# Side-chain substitutions in a minibinder against invasion associated locus B protein

The target was the invasion associated locus B protein from Alphaproteobacteria, possibly a single domain of it, and the binder was an 83-residue miniprotein.

Target sequence: MHVNGHALRRLASCIGLGLYHSTALAQVAELQPTEEVFSDWRVLCQSAAQSTVCQMVQSVAVREDGPPVFLLSVSTDEDTGQSYAVMTVPVGVYLAPGIELNVDKRRPFKVLYEVCDQLGCHAGFRMDGDVLSAFRKGLEVRVRVWTARDKAVDFPVSLYGFTAAYERLS

Starting binder sequence: EEFKDPELNLLYDSKNMTVWLFQFRKGGKIYLIFVVRFRDKNGKINEEIYKAPPPENKFEVVETISSFFFLLRKIFGEPPFFR

Predicted complex (target, then binder):
């Protein structure tokens, strides 16, 4: 079954609860994602209404052909120039220790989870100062996610291509 | 792994903007429809519908929602940057 423009417009009207305001034909805008690859990082840009925003991402899967179990996204707020990183893991992890990050042989740091939803548990940190410098100069981040009170899994996130991708965020 | 029936999720709600995500599954693909209702500077309520390309997996849905929120922030000034 296809969802065509008429079906989409009807769904929007029902969702909005403003049925008597839905006399005009709403045009469905198609999001236009683009992707550029910088070694192990992907820069994803999204455009609509002559606006474009970008983020850089890396995902990790347990199996080569399996679904990802970790996503790291870095973006920059154009108004302030502040960059942020957000990590997502599947629901069901042990939350209390947060996620531990270790860039090469530097001192590890922990990031606490902020929210879980149907898509995962999310933890964010500022990508600036010494952390940003470490990511730009480093080779690898060891990520530790706890799966139980006394169990954790470690996996690497490559920093190959990080700086090039980061500069593409503009 | 799979979404069974169509799902409607309120992603953001403010005085001037609401954002819903409609997800449904057809033929093993996940379809994502965003419905944005917003108040313009004249006080008029407007509604725009955005269709995203089908994601390959759950984390691509996360990427899509994140990108869409950044785009809305650039266009409309909200939602606020996530922290």
């Amino acid at each position: 079954m296809h969802v065509n423009g008429h079906a989409l417009r009807r769904l929007a009207s029902c969702i909005g609860l403003g049925l008597y305001h839905s006399t005009a034909l709403a045009q469905v805008a198609e999001l236009q994602p683009t992707e550029e690859v910088f070694s192990d990082w992907r820069v994803l840009c999204q455009s609509a209404a002559q606006s474009t925003v970008c983020q850089m991402v890396q995902s990790v899967a347990v199996r080569e052909d399996g679904p990802p179990v970790f996503l790291l996204s870095v973006s920059t707020d154009e108004d302030t120039g502040q960059s942020y990183a957000v990590m997502t893991v599947p629901v069901g992890v042990y939350l209390a220790p947060g996620i531990e990050l270790n860039v090469d042989k530097r001192r590890p740091f922990k990031v606490l989870y902020e929210v879980c939803d149907q898509l995962g548990c999310h933890a964010g940190f500022r990508m600036d100062g010494d952390v940003l410098s470490a990511f730009r100069k480093g080779l690898e981040v060891r990520v530790r996610v706890w799966t139980a009170r006394d169990k954790a899994v470690d996996f690497p996130v490559s920093l190959y291509g990080f700086t090039a991708a980061y500069e593409r965020l503009s | 792994e799979e979404f069974k029936d169509p799902e409607l999720n309120l992603l953001y709600d403010s005085k001037n903007m609401t954002v819903w995500l409609f997800q449904f599954r057809k033929g093993g693909k996940i379809y994502l429809i965003f419905v944005v209702r917003f108040r313009d500077k004249n006080g008029k309520i407007n509604e725009e519908i955005y269709k995203a390309p089908p994601p390959e997996n759950k984390f691509e849905v996360v990427e899509t929602i994140s990108s869409f929120f950044f785009l809305l922030r650039k266009i409309f000034g909200e939602p606020p940057f996530f922290r």

The binder's helix lay across a target sheet, meeting hydrophobic V53, L71 and V86, polar Q55 and charged R42, with the acidic loop D77–D79 at one end. The binder's fourth strand paired with the backbone of target A29 and L31, while its other strands met a target helix bearing L11 and I15.

All structures and changes in binding described here were computed, and none was measured. Each design made one substitution in the template, meaning the best binder up to that point.

## 1. V35I

The predicted effect of V35I, in the binder's third strand, was positive. Valine had only grazed target I15, whereas isoleucine rested against target L11. Binder F82 also gained contact with target Y84. Isoleucine keeps the β-branching that suits a strand and adds a carbon, which probably let it reach the hydrophobic face of the target helix. This design became the template.

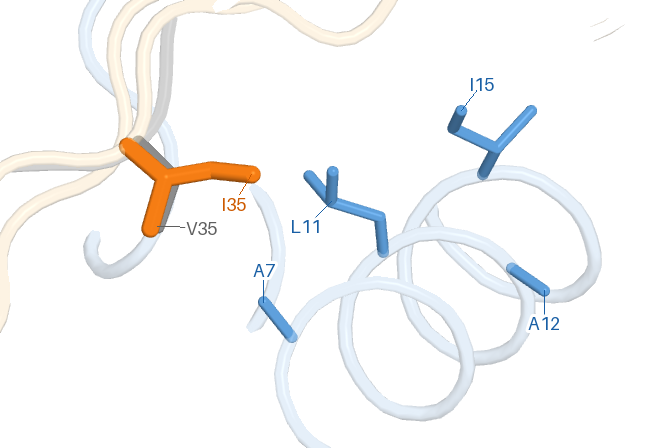
V35I beside target L11, A12 and I15, with the old side chain in gray, the new one in orange and target residues in blue. In every panel, a dashed line is a polar contact in that particular model; a bond that most other predictions lack is treated as absent in the text.

## 2. P53V

Predicted affinity fell sharply with P53V, and the template was kept. In the loop after the fourth strand, proline had nestled against target L31 and P33. The variant could not be placed reliably on the target, so its contacts were unknown. Proline restricts the backbone, and it may have held this connection between strand and helix in a shape that valine could not maintain.

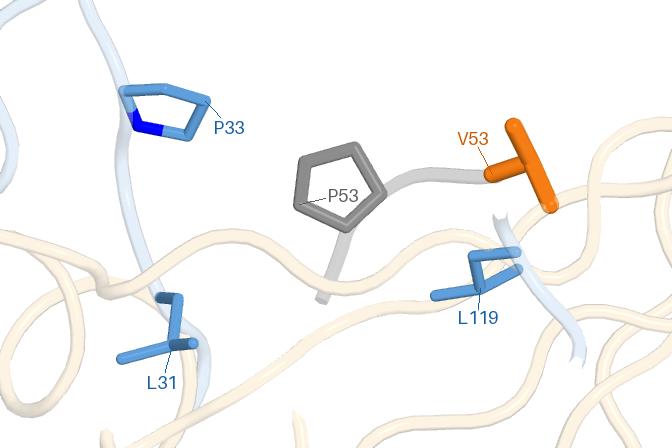
P53V superimposed on the template's pose, with target L31, P33 and L119.

## 3. F24S

F24S, in the second strand, was predicted to destabilize the complex and was dropped. Neither residue touched the target consistently in this comparison, but contacts shifted elsewhere. Binder F22, N57 and F59 lost contact with target L8, P68 and T88, respectively. Binder N9 and S67 gained hydrogen bonds to target Q118 and Q46, and binder I65 met target L119. Removing a large aromatic ring may have loosened the binder's own packing, disturbing the interface indirectly.

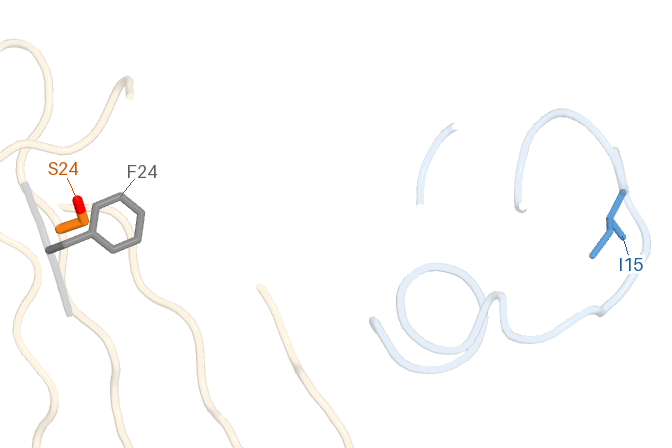
F24S shown with target I15.

## 4. F70L

With F70L in the binder's helix, predicted affinity rose. Leucine lay against target V53 and S75 just as phenylalanine had, while the salt bridge from binder R73 to target D79 disappeared. These contacts did not explain the gain, although a smaller aliphatic side chain may have fitted the patch more comfortably, and leucine generally favors helices. The substitution joined V35I in the template.

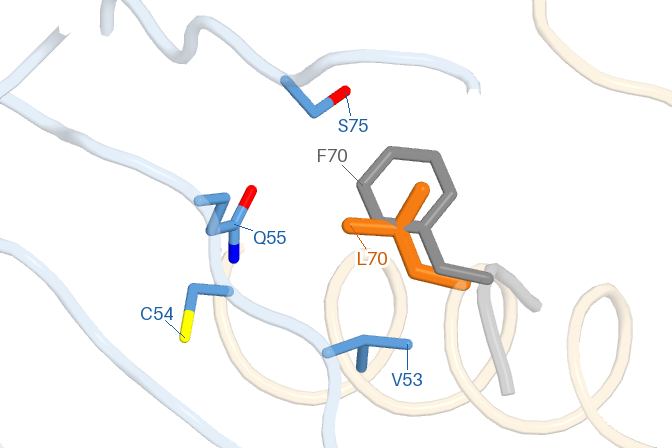
F70L near target V53, C54, Q55 and S75.

## 5. F3I

F3I left predicted affinity essentially unchanged and was not adopted. Phenylalanine, in the binder's N-terminal loop, had touched target V3, while isoleucine found no lasting partner. This contact between chain ends apparently contributed little.

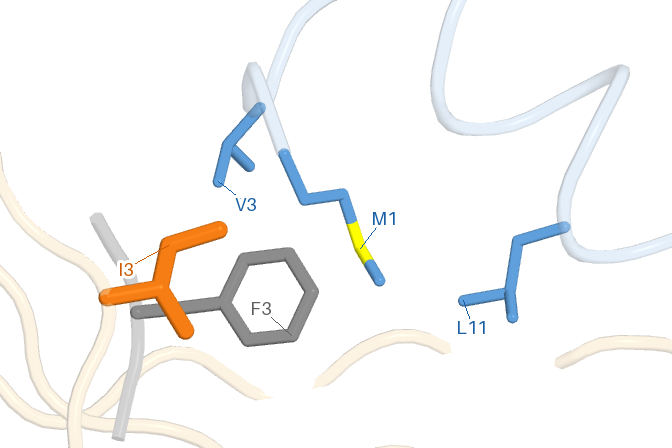
F3I with target M1, V3 and L11.

## 6. I75L

The predicted effect of I75L was neutral, so the template stayed as it was. Near the end of the binder's helix, isoleucine had leaned on target S51. Leucine only brushed target A49 and S51, and binder F22 picked up target I15. A small polar partner such as serine offers little hydrophobic surface, which may be why the two isomers fared alike.

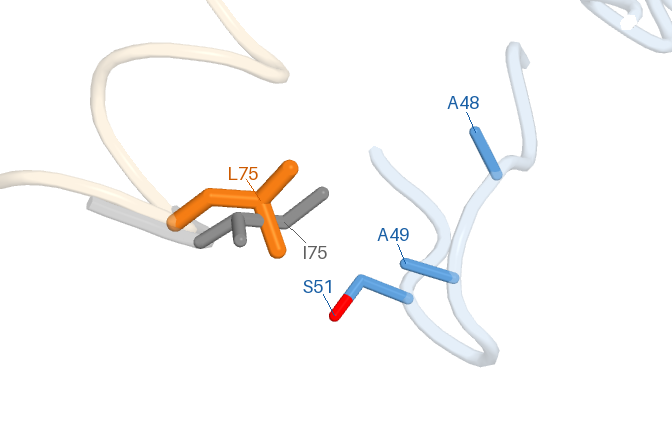
I75L alongside target A48, A49 and S51.

## 7. S66H

S66H, midway along the binder's helix, was predicted to stabilize the complex. Serine had formed a hydrogen bond with target Q55, which histidine exchanged for packing against target V86. Binder F59 also reached target P90, and binder R73 regained its salt bridge to target D79. The ring plausibly filled space over the sheet that serine left open, outweighing the lost hydrogen bond. S66H was carried forward with V35I and F70L.

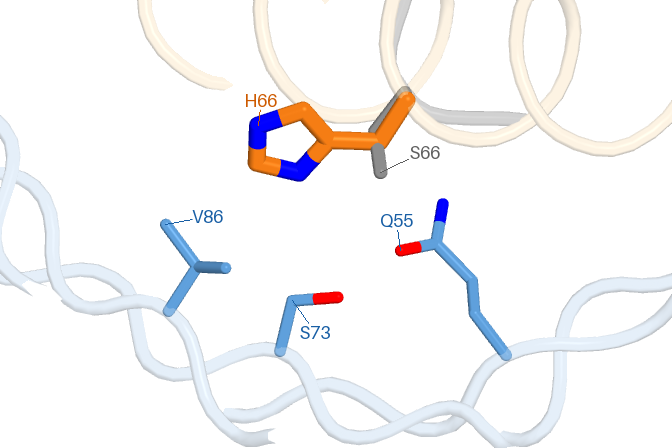
S66H among target Q55, S73 and V86.

## 8. F82Y

F82Y, in the binder's C-terminal loop, made no appreciable difference to predicted affinity and was set aside. Both rings contacted target V86 and G124, and tyrosine replaced packing against target E114 with a hydrogen bond to it. Polar groups must give up water to pair, a cost that may have cancelled the benefit.

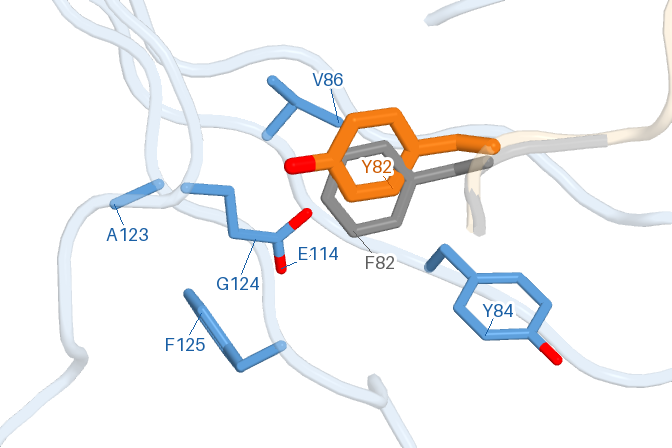
F82Y with target Y84, V86, E114 and G124.

## 9. I49F

Predicted affinity held steady with I49F, and the template retained isoleucine. This fourth-strand residue had touched target L8 and V28. Phenylalanine lost the former contact but preserved the latter, along with the backbone hydrogen bond to target A29. Strand pairing probably mattered more here than the exact shape of the side chain.

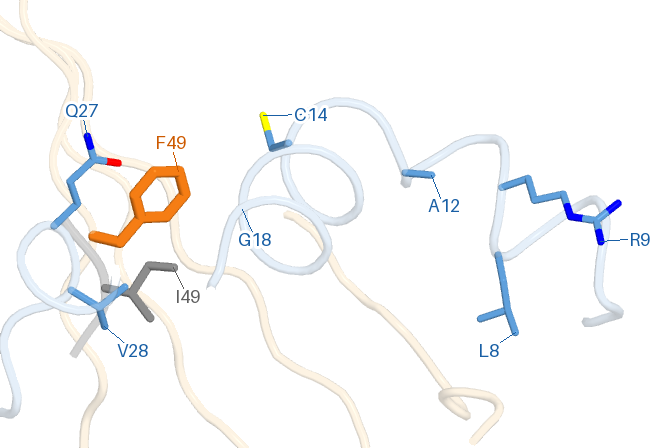
I49F near target L8, A12, Q27 and V28.

## 10. F3I

F3I, now made in the template containing H66, again had a neutral predicted effect and was not kept. This time the loop phenylalanine had rested on target M1, and isoleucine again made no persistent contact. The ring's change of partner was consistent with a loosely held terminus.

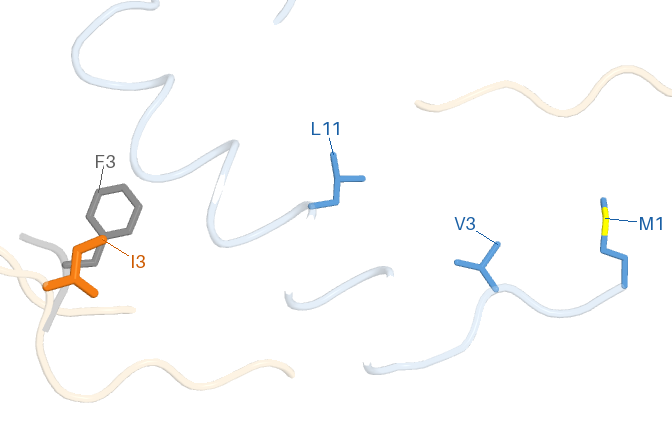
F3I beside target M1, V3 and L11.

## 11. L71I

The helix substitution L71I was predicted neither to stabilize nor to destabilize the complex, leaving the template in place. Isoleucine kept leucine's contacts with target A48, S51 and V53 and added target Q46, while binder P53 gained target L31. However, binder R73 lost its salt bridge to target D79, binder K74 its hydrogen bond to the target T52 backbone, and binder F81 its contact with target S75. The gains and losses may have offset each other.

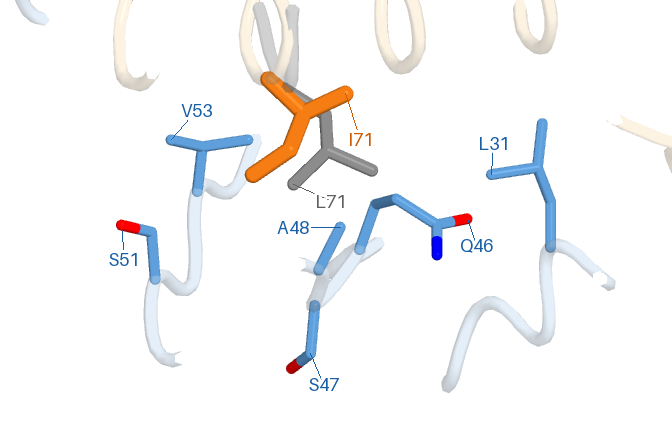
L71I facing target Q46, A48, S51 and V53.

## 12. R73K

R73K produced no clear change in predicted affinity and was not taken forward. From this position late in the helix, lysine formed the same salt bridges as arginine, to target D77 and D79. Either positive side chain seemed to satisfy the acidic loop.

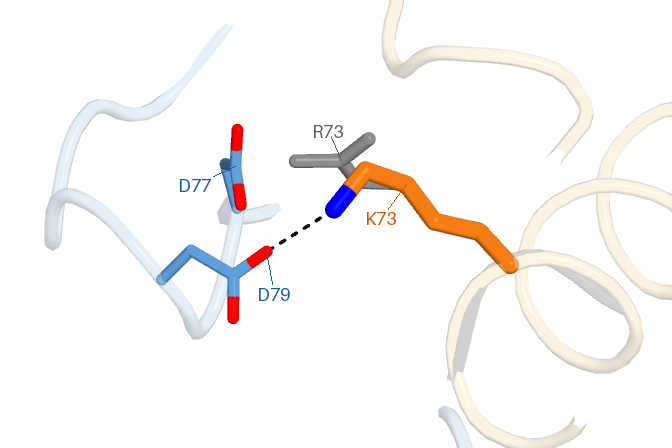
R73K with target D77 and D79.

## 13. I49Y

For I49Y, the predicted effect was negligible, and isoleucine stayed. Like phenylalanine, tyrosine gave up target L8 while maintaining contact with target V28 and the backbone bond to target A29. Its hydroxyl gained no target partner, and the result again suggested that this strand position accepted various bulky residues.

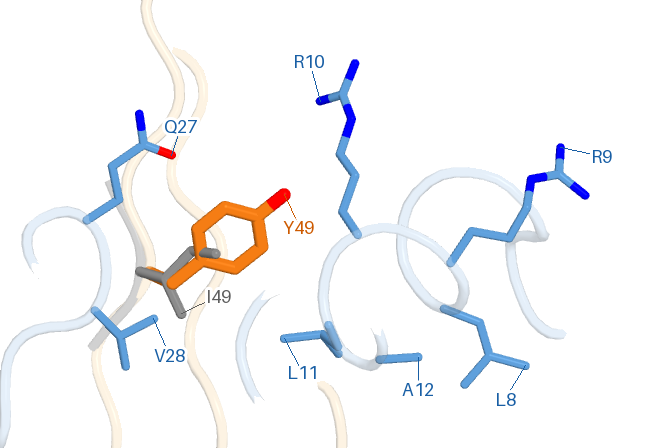
I49Y near target L8, R9, Q27 and V28.

## 14. N9H

N9H, in the first strand, left the predicted stability of the complex about the same and was not retained. Asparagine had scarcely reached target Q118, whereas histidine both lay against it and hydrogen-bonded to it. Meanwhile, binder R73 lost its salt bridge to target D79. The new interaction may have been balanced by that loss, or simply been worth little.

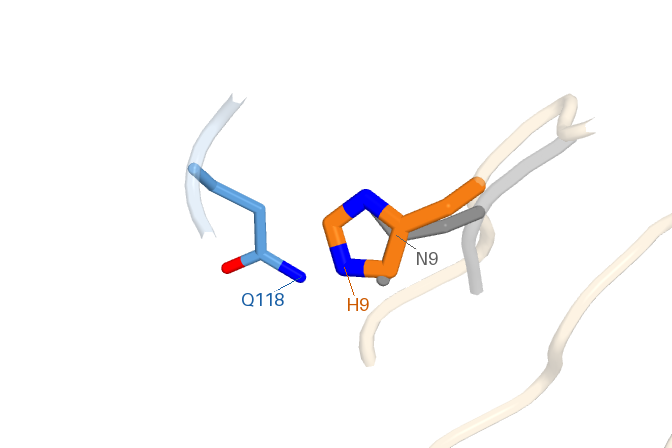
N9H next to target Q118.

## 15. R37M

Predicted affinity neither rose nor fell appreciably with R37M, so the template was unchanged. The third-strand arginine had donated a hydrogen bond to the backbone of target L17. Methionine's side chain cannot do this, and it made no stable contact. Binder R73 and F81 also lost their links to target D79 and S75, respectively. The contacts did not explain why these losses were tolerated.

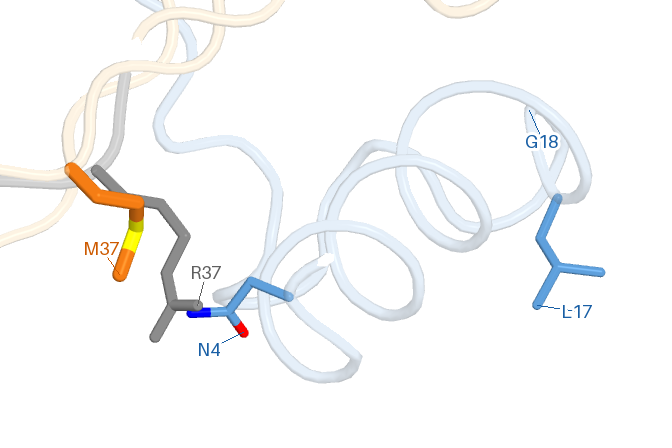
R37M with target N4, L17 and G18.

## 16. F59L

F59L was neutral in its predicted effect, and phenylalanine remained. Near the start of the binder's helix, the ring had occupied a broad patch formed by target P68, V69, F70, L71, T88, V89 and P90. Leucine no longer reached target V89 or P90 but covered the rest, which apparently provided enough hydrophobic burial.

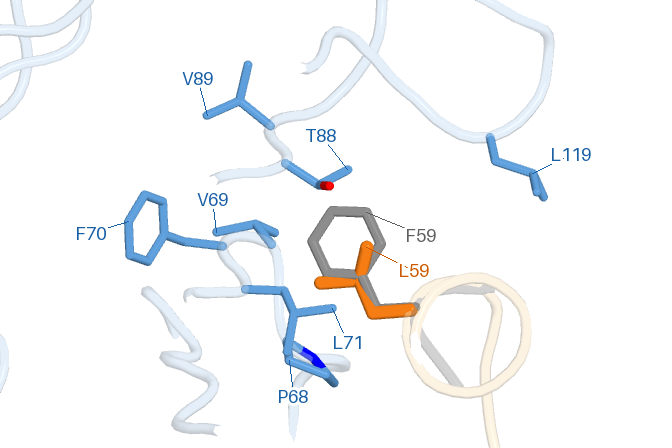
F59L against target P68, V69, F70, L71, T88 and V89.

## The final design and what the target favors

The best design overall was design 7, combining V35I, F70L and S66H. Its predicted affinity was far above that of the starting binder, and its interface was modelled with confidence.

Final binder sequence: EEFKDPELNLLYDSKNMTVWLFQFRKGGKIYLIFIVRFRDKNGKINEEIYKAPPPENKFEVVETIHSFFLLLRKIFGEPPFFR

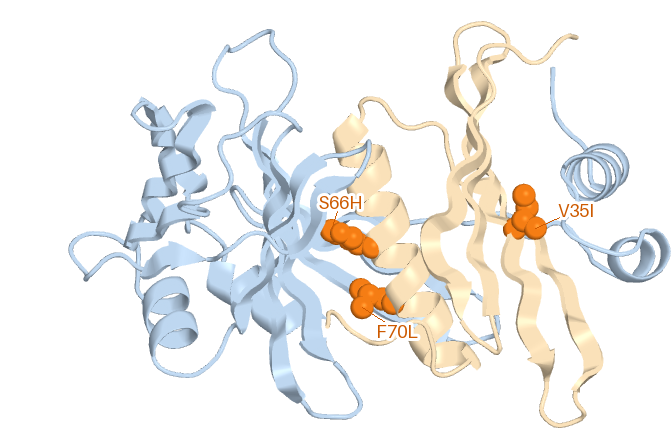
The whole final complex, with the target in pale blue, the binder in pale orange and side chains that differ from the start as orange spheres.

The predictions favored a binder helix with a largely hydrophobic face against the target sheet. On the binder, that meant phenylalanine or leucine at 59, histidine over serine at 66, leucine over phenylalanine at 70, and leucine or isoleucine at 71. Complementary charges bordered this face, with arginine or lysine at 73 meeting target D77 and D79. Binder E63 and K74 paired with target R42 and E78, though neither position was varied.

In the binder's sheet, the predictions favored isoleucine over valine at 35, facing target L11. Binder positions 49 and 51 supplied backbone pairing with target A29 and L31, and 49 accepted isoleucine, phenylalanine or tyrosine. Added hydrogen bonds from binder positions 9 and 82 brought no predicted advantage. The substitutions to avoid were valine for binder P53 and serine for binder F24, both of which probably removed support for the binder's own shape.